The target is an iron chaperone from Actinomycetes.

Target sequence: MDVDEYMAGVPAERRAVLEEVRTLCQRELTGFTEVIAYRMPSYLREGVAEVAFASQRQYISLYFLRRDVLDAHNLTGLDVGKGCIRYRRPEAIDLGLIRALLAATAASTGPVC

Starting minibinder sequence: PEFEEIAKEVIEALASGDAEKVLEIFVEHKMTKEELEEILEYVEDDEDLLDMFRDVIMYYLMNQ

In silico complex, binder last:
């Protein structure tokens, strides 16, 4: 399975916004490789996963593995799990915030952990 | 412990909803990407377990 096939299987109500998220990932994460890892679209730099997203049964999960990136942004009011931001409604995704997190990831050059 | 025993322990913890136990198992055994992907094959048909498992995997990788 590749990411195109993954996107085709996303529920219709989530597909439009996740295509926007994918577009932002591809645009902002210059030099990253887009692959399927852990059964979801993942973005790797030098073999290390730094960003991923998944359409899960009850919510959408967006993963940002750089702690400093998450710590530098105001995530108040969001459902922040361990290393992820969860969205039960696709319309709640703030693409401006997602773009900011992706840009910060791309600008970071040290080890992820 | 053999990989199959570790995988069973992970799956049992996932089934009980104990994400902290799953993480403890990952840390204790220094689980690799390949091992995590292999365990994923056992749970990929159970969306709730798969969802929890991915969350724990990503947290584990974030904190290595």
């Amino acid at each position: 399975m590749d990411v195109d096939e993954y996107m085709a299987g996303v529920p219709a109500e989530r597909r439009a916004v996740l295509e926007e998220v994918r577009t932002l990932c591809q645009r902002e994460l210059t030099g990253f490789t887009e692959v399927i890892a852990y059964r979801m679209p993942s973005y790797l730099r030098e073999g290390v996963a730094e960003v991923a997203f998944a359409s899960q049964r009850q919510y959408i999960s967006l993963y940002f593995l750089r702690r400093d990136v998450l710590d530098a942004h105001n995530l108040t009011g969001l459902d922040v799990g361990k290393g992820c931001i969860r969205y039960r409604r696709p319309e709640a995704i703030d693409l401006g915030l997602i773009r900011a997190l992706l840009a910060a990831t791309a600008a970071s050059t040290g080890p992820v952990c | 412990p053999e990989f199959e025993e570790i995988a069973k322990e992970v799956i049992e913890a996932l089934a009980s909803g104990d994400a902290e136990k799953v993480l403890e198992i990952f840390v204790e055994h220094k689980m690799t990407k390949e091992e995590l992907e292999e365990i994923l094959e056992y749970v990929e048909d159970d969306e709730d377990l798969l969802d929890m498992f991915r969350d724990v995997i990503m947290y584990y990788l974030m904190n290595q």

All structures and outcomes below are computed from models of the interface, and none has been measured in an experiment.

## Variant 1: three sites on helix 4

D51L+D55V+L61F scores below the starting design, our first baseline. In that design, binder D51 hydrogen-bonds to the backbone of target R57, while binder D55 hydrogen-bonds to target Y59 and Y63 and forms a salt bridge with R86. Binder L61 rests against target Y38. The variant cannot be placed reliably, so its contacts are unknown. Losing the carboxylates is a plausible cause, since leucine and valine side chains cannot hydrogen-bond.

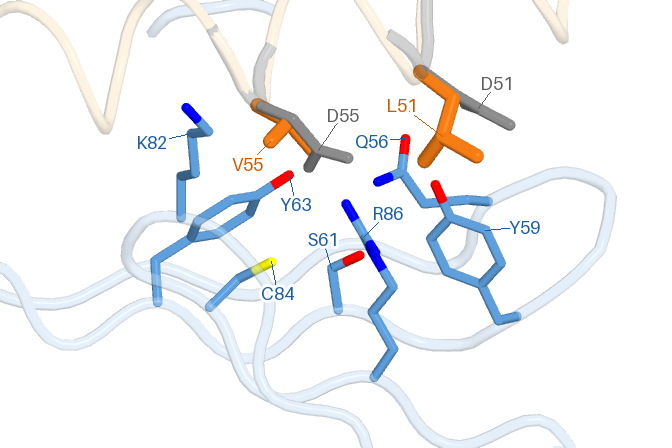
D51L and D55V, laid onto the earlier pose near target Q56, Y59, Y63 and R86, with old side chains gray, new ones orange and target residues blue. The close-ups each come from a single predicted structure, whose polar contacts are dashed; a bond that most other predictions lack is treated as absent in the text.

## Variant 2: an aromatic ring on helix 3

L36F scores level with the baseline. The binder's leucine only grazes target Y38, whereas phenylalanine lies against it. The fuller contact brings no predicted benefit, and L36 stays.

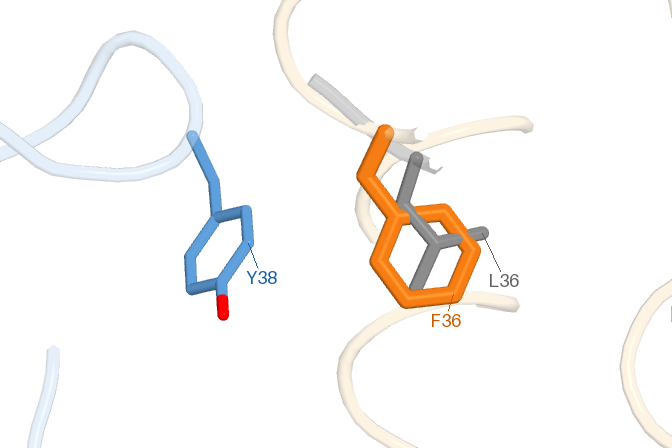
L36F beside target Y38.

## Variant 3: tryptophan at 54

R54W comes out far behind in the prediction. Binder R54, on helix 4, lies against target Y38 and M40 and hydrogen-bonds to Q56. With tryptophan, the model finds no dependable binding arrangement. A broad, rigid ring may be hard to accommodate here.

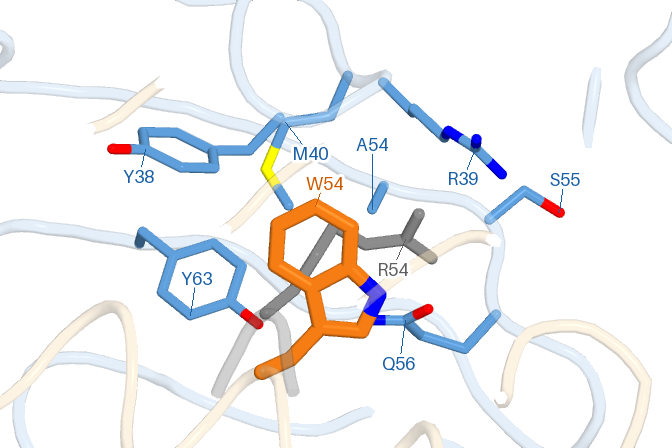
R54W among target Y38, M40 and Q56.

## Variant 4: along helix 4

By the model, D48W+M62V+N63Y is less likely to bind. Binder W48 still touches target R57 but cannot form the aspartate's salt bridge. Binder V62 reaches only target L65, where methionine also reached R67 and G83. Binder Y63 gains contact with target R67 and K82, but the salt bridge from binder D55 to target R86 disappears. The lost charge pairs and shorter reach may outweigh the additions.

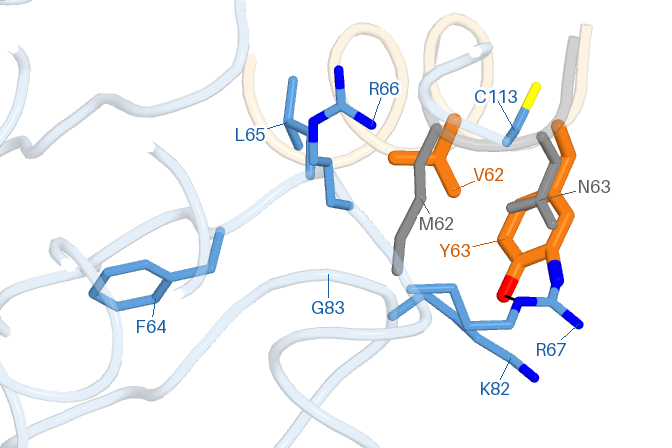
M62V and N63Y near target L65, R67, K82 and G83.

## Variant 5: glutamine at 54

R54Q scores far above the baseline and takes its place. Like arginine, the binder's glutamine touches target M40 and hydrogen-bonds to Q56, but it also hydrogen-bonds to the backbone of Y38. Nearby, binder L36 settles against target Y38 and binder L50 against target R39, while binder M58 loses touch with that tyrosine.

This replacement is made alone, so the gain belongs to it. A shorter, neutral amide probably fits better between these polar groups, and it removes a positive charge from a surface flanked by target R39 and R57.

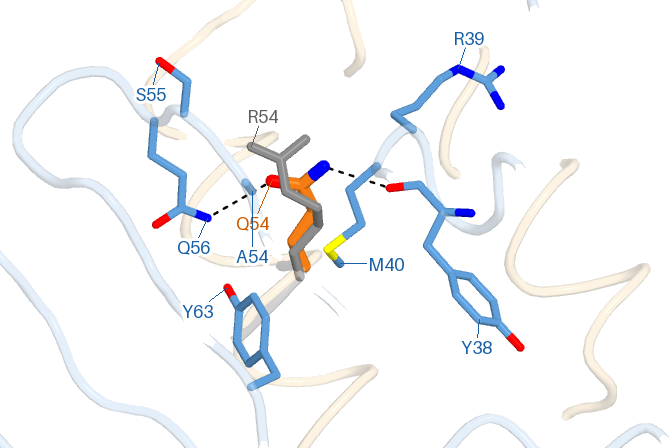
R54Q among target Y38, M40 and Q56.

## Variant 6: positions 33, 43 and 59

K33Q+V43I+Y59E comes out ahead in the prediction, and all three replacements enter the baseline. Binder Q33 leans on target Y38 as lysine did, and binder position 43 has no lasting target contact either way. Binder E59 keeps the tyrosine's contact with target K82 and adds a salt bridge to it. Binder M58 also regains target Y38, and binder L61 reaches target L65. The new charge pair is an appealing explanation, but it is not tested separately.

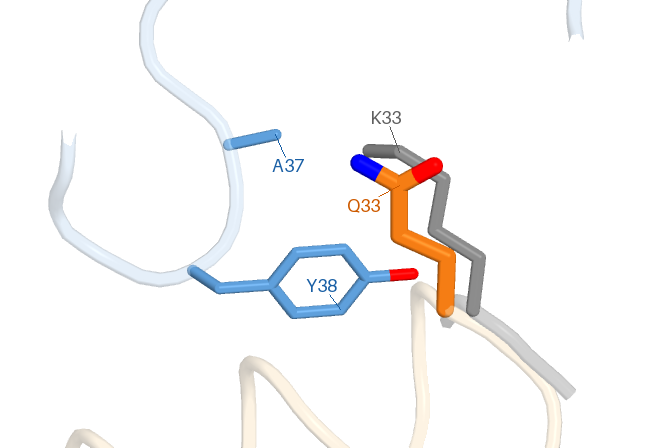
K33Q beside target A37 and Y38.

## Variant 7: arginine at 62

M62R leaves the prediction essentially unchanged and is not kept. Near the end of helix 4, the binder's arginine covers the same target residues as methionine: L65, R67, K82 and G83. Its long aliphatic stem can evidently stand in for methionine, although its positive tip sits close to the like charge of target R67.

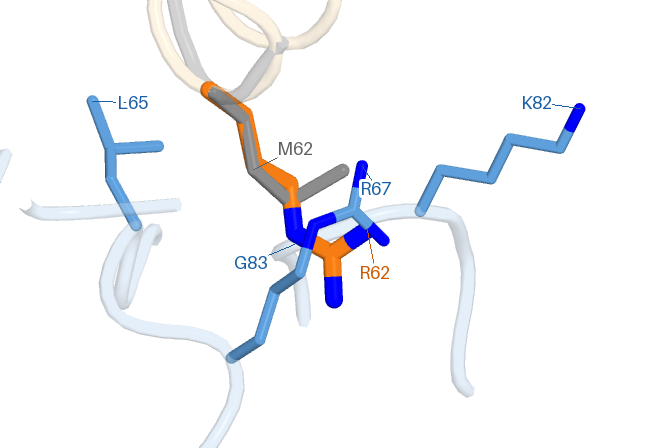
M62R against target L65, R67, K82 and G83.

## Variant 8: positions 40, 55 and 62

L40Y+D55L+M62Y scores far below the baseline. Both new tyrosines preserve the old contacts and add hydrogen bonds involving backbone atoms, binder Y40 with target Y38 and binder Y62 with target R67. Binder L55, however, gives up the hydrogen bond to target Y63 and the salt bridge to R86. Binder D51 also loses target Q56. The likeliest problem is a hydrocarbon side chain facing polar partners at 55, though the replacements are not separated.

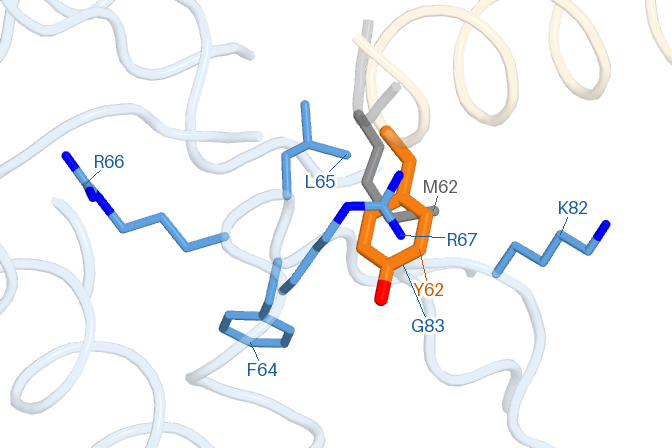
M62Y near target L65, R67, K82 and G83.

## Variant 9: positions 47, 50 and 62

With E47S+L50V+M62Y, the model finds binding about as likely as before, and the baseline stands. Binder S47 sits closer against target R57, position 50 makes no sustained contact, and binder Y62 covers the methionine's patch. Binder D55 gains a hydrogen bond to target Y59. Since tyrosine at 62 is tolerated here, the previous loss more probably comes from D55L or L40Y.

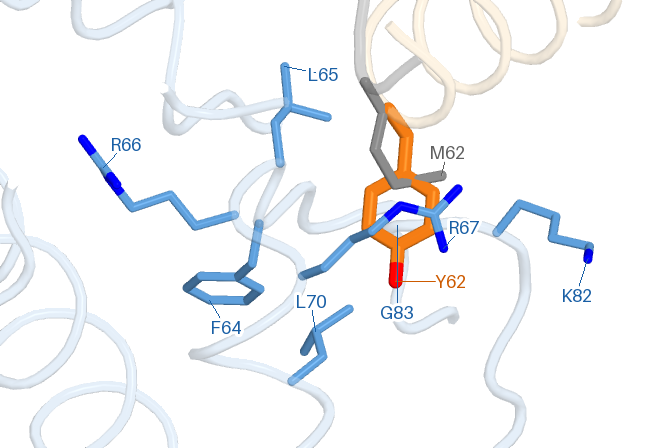
M62Y with target L65, R67, K82 and G83.

## Variant 10: a site on helix 2

K21R scores on a par with the baseline and is not adopted. Neither side chain engages the target, and the positive charge is conserved. Binder L61 slips away from target L65 at no evident cost.

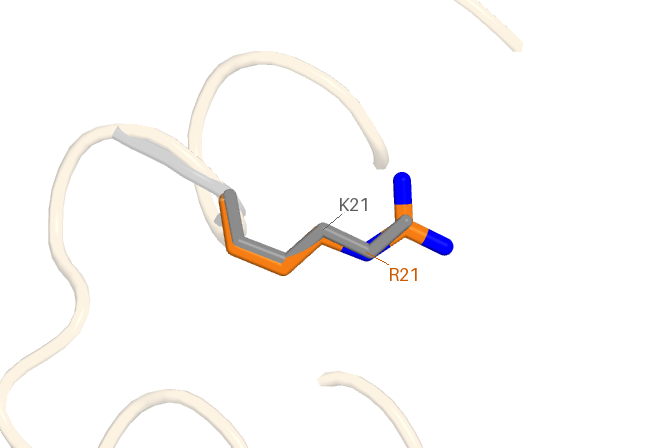
K21R, with no target residue close enough to be drawn.

## Variant 11: positions 37, 40 and 55

E37S+L40G+D55Q is much less likely to bind, according to the model. On helix 3, binder E37 hydrogen-bonds to the backbone of target Y38 and lies against that residue, which serine hardly reaches. Binder G40 makes a backbone hydrogen bond to target R39 but loses the leucine's packing against Y38 and R39. Glycine also tends to destabilize helices. Binder Q55 hydrogen-bonds to target Y59 and R86, but has no charge for a salt bridge. Any of these losses could contribute.

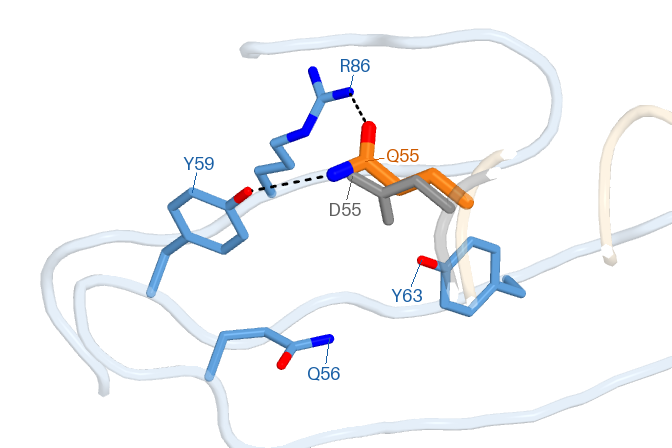
D55Q facing target Y59, Y63 and R86.

## Variant 12: positions 22, 26 and 62

V22A+F26V+M62R scores above the baseline, and all three replacements are carried forward. Binder positions 22 and 26, on helix 2, have no regular contact with the target before or after. Binder R62 behaves as in variant 7, covering the methionine's patch with its charge near target R67.

The contacts do not explain the gain. Because M62R alone made no difference, the smaller helix 2 residues probably matter, perhaps by altering how the binder's helices sit together, with or without help from the arginine.

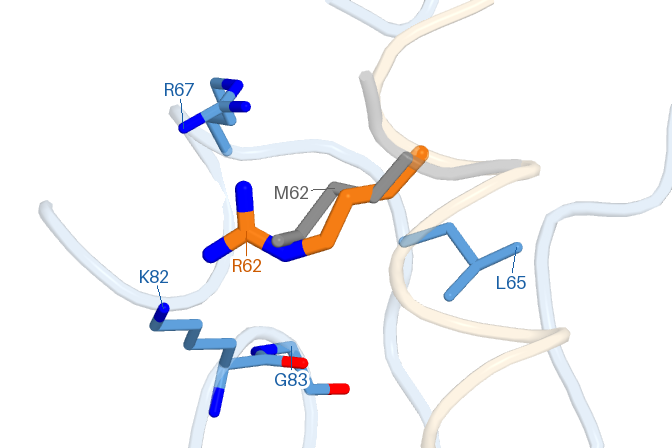
M62R beside target L65, R67, K82 and G83.

## Variant 13: positions 37, 44 and 50

E37Q+E44D+L50A falls far behind the baseline in the prediction. Binder Q37 keeps the glutamate's contacts with target Y38, and position 50 only brushes target R39 either way. In the binder's loop, the shorter D44 trades a salt bridge with target R39 for a backbone hydrogen bond. Binder M58 loses target Y38. Weaker charge pairing with the basic target surface may contribute, but these modest changes do not clearly account for so large a drop.

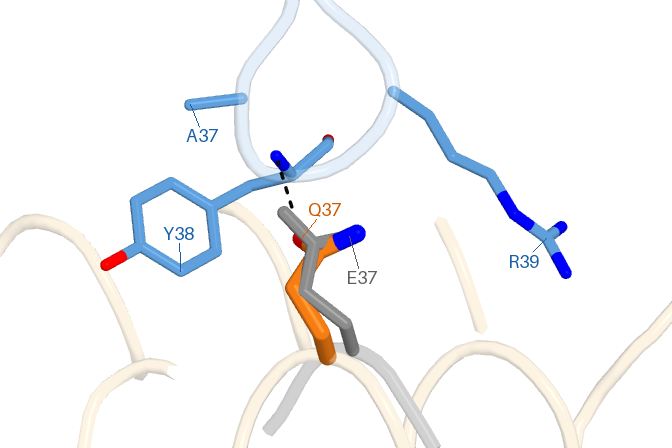
E37Q near target A37, Y38 and R39.

## Variant 14: tryptophan at 58

M58W makes binding less likely in the model. Binder M58, on helix 4, nestles among target Y38, M40, Y63 and L65. Tryptophan touches all of these and extends to target A49 and A52. Touching more of the target need not mean fitting it better: flexible methionine probably follows this hydrophobic surface more comfortably than a rigid indole.

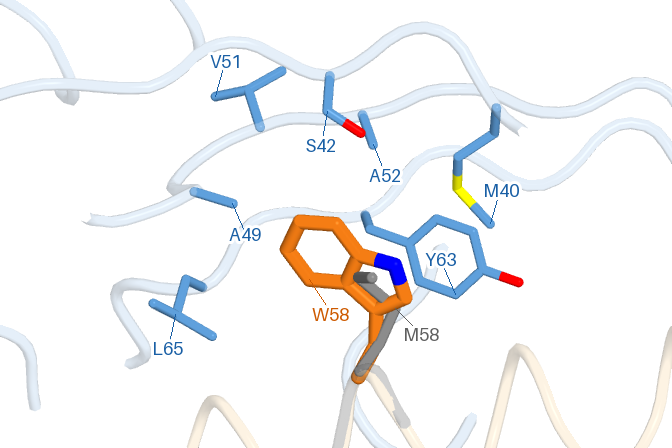
M58W among target M40, A49, A52, Y63 and L65.

## Variant 15: returning to 54

Q54W scores far below the baseline. The binder's tryptophan retains the hydrogen bond to the backbone of target Y38 and the contact with M40, but no longer hydrogen-bonds to Q56. Other pairings also break: binder D51 with target Q56, binder M58 with target Y38, and the salt bridge from binder E59 to target K82. Together with variant 3, this suggests that the ring is too bulky and shifts helix 4.

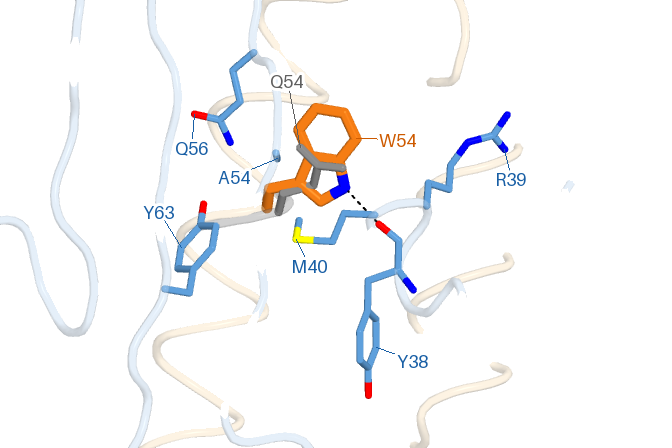
Q54W among target Y38, M40 and Q56.

## Variant 16: positions 44, 59 and 63

E44Q+E59D+N63G comes out even with the baseline, which is retained. Binder Q44 loses the salt bridge to target R39, binder D59 loses the one to target K82, and binder G63 loses the hydrogen bond to target R67. These bonds appear dispensable, perhaps because water competes for them. That cautions against crediting variant 6, or blaming variant 13, on a salt bridge alone.

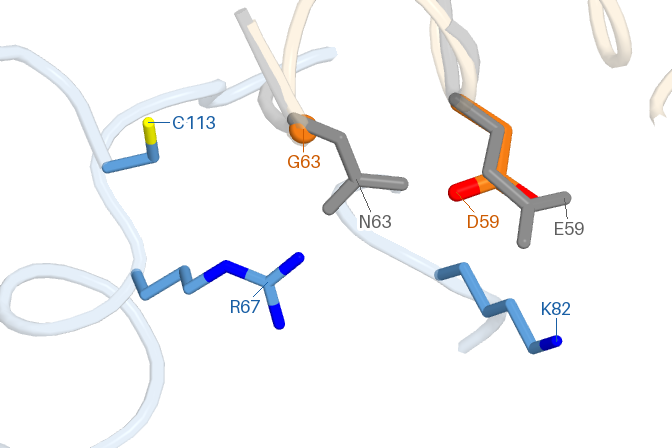
E59D and N63G near target R67, K82 and C113.

## Variant 17: positions 40, 47 and 61

For L40V+E47H+L61I, the predicted chance of binding hardly moves, and the replacements are dropped. Binder V40 preserves contact with target Y38 and R39, while binder I61 keeps target Y38 and adds L65. Binder H47 loses only a marginal contact with target R57. Exchanges among aliphatic residues seem well tolerated around the target's tyrosine.

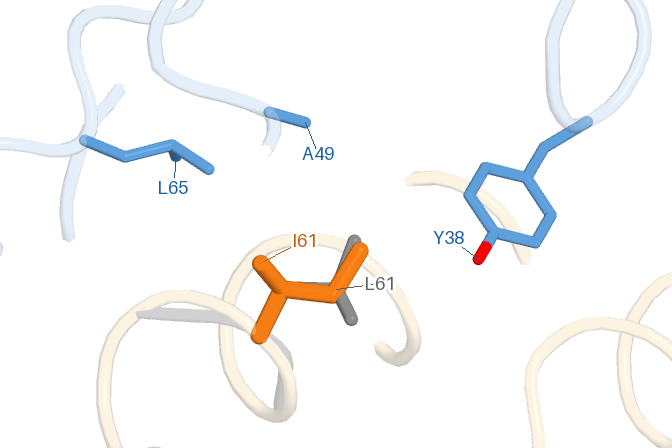
L61I near target Y38, A49 and L65.

## Variant 18: positions 10, 33 and 39

V10I+Q33K+I39V scores about the same as the baseline and is not kept. Binder positions 10 and 39 stay out of the interface, and binder K33 lies against target Y38 just as glutamine does. Restoring lysine at no apparent cost suggests that K33Q contributed little to variant 6.

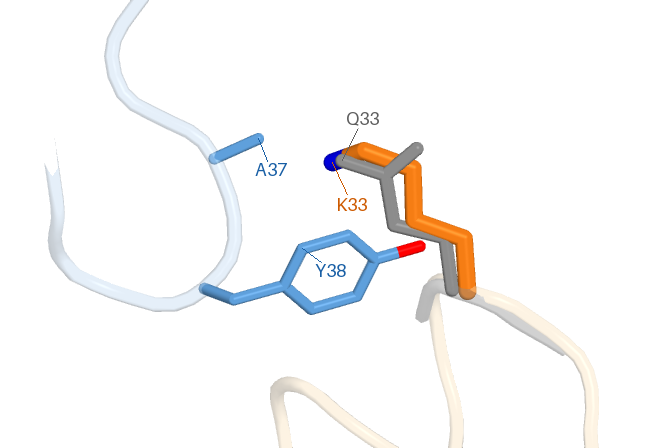
Q33K beside target A37 and Y38.

## What the predictions favor

The best design is variant 12, which carries V22A+F26V+K33Q+V43I+R54Q+Y59E+M62R and is predicted with confidence at the interface. By the model, it is far more likely to bind than the starting design.

Final sequence: PEFEEIAKEVIEALASGDAEKALEIVVEHKMTQEELEEILEYIEDDEDLLDMFQDVIMEYLRNQ

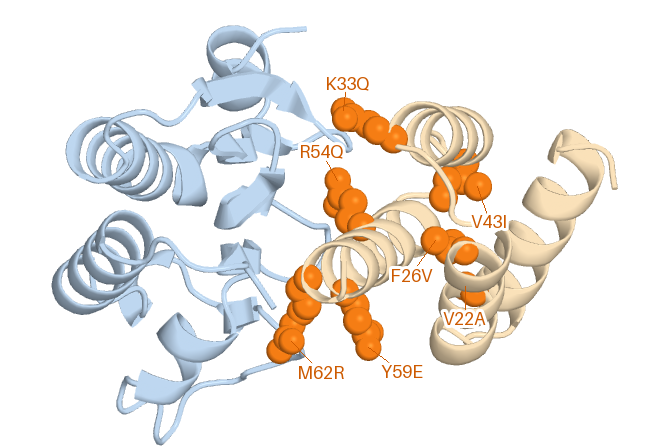
The final complex, with the target pale blue, the binder pale orange and side chains that differ from the start as orange spheres.

The predictions favor a binder that surrounds target Y38, using positions 33, 36, 37 and 40 on helix 3 and 57, 58 and 61 on helix 4. Medium-sized hydrophobic side chains suit most of these, with a long polar one at 33 and glutamate at 37 to reach the target backbone. The clearest preferences are glutamine at binder 54, linking the backbone of target Y38 with Q56, and methionine at binder 58, against target M40, Y63 and L65.

Acidic binder residues complement the target's basic ones. Aspartate at 55, facing target Y63 and R86, looks most worth keeping: every variant that replaces it scores lower, although always with other replacements present. Binder D48 and D51, beside target R57 and Q56, have similar but thinner support, while the salt bridges from binder 44 and 59 seem optional. Binder 62 accepts methionine, arginine or tyrosine, each long enough to span target L65, R67, K82 and G83.

The models argue against tryptophan at binder 54 or 58 and, less firmly, against removing the helix 4 aspartates or cutting back 37 and 40 to very small residues.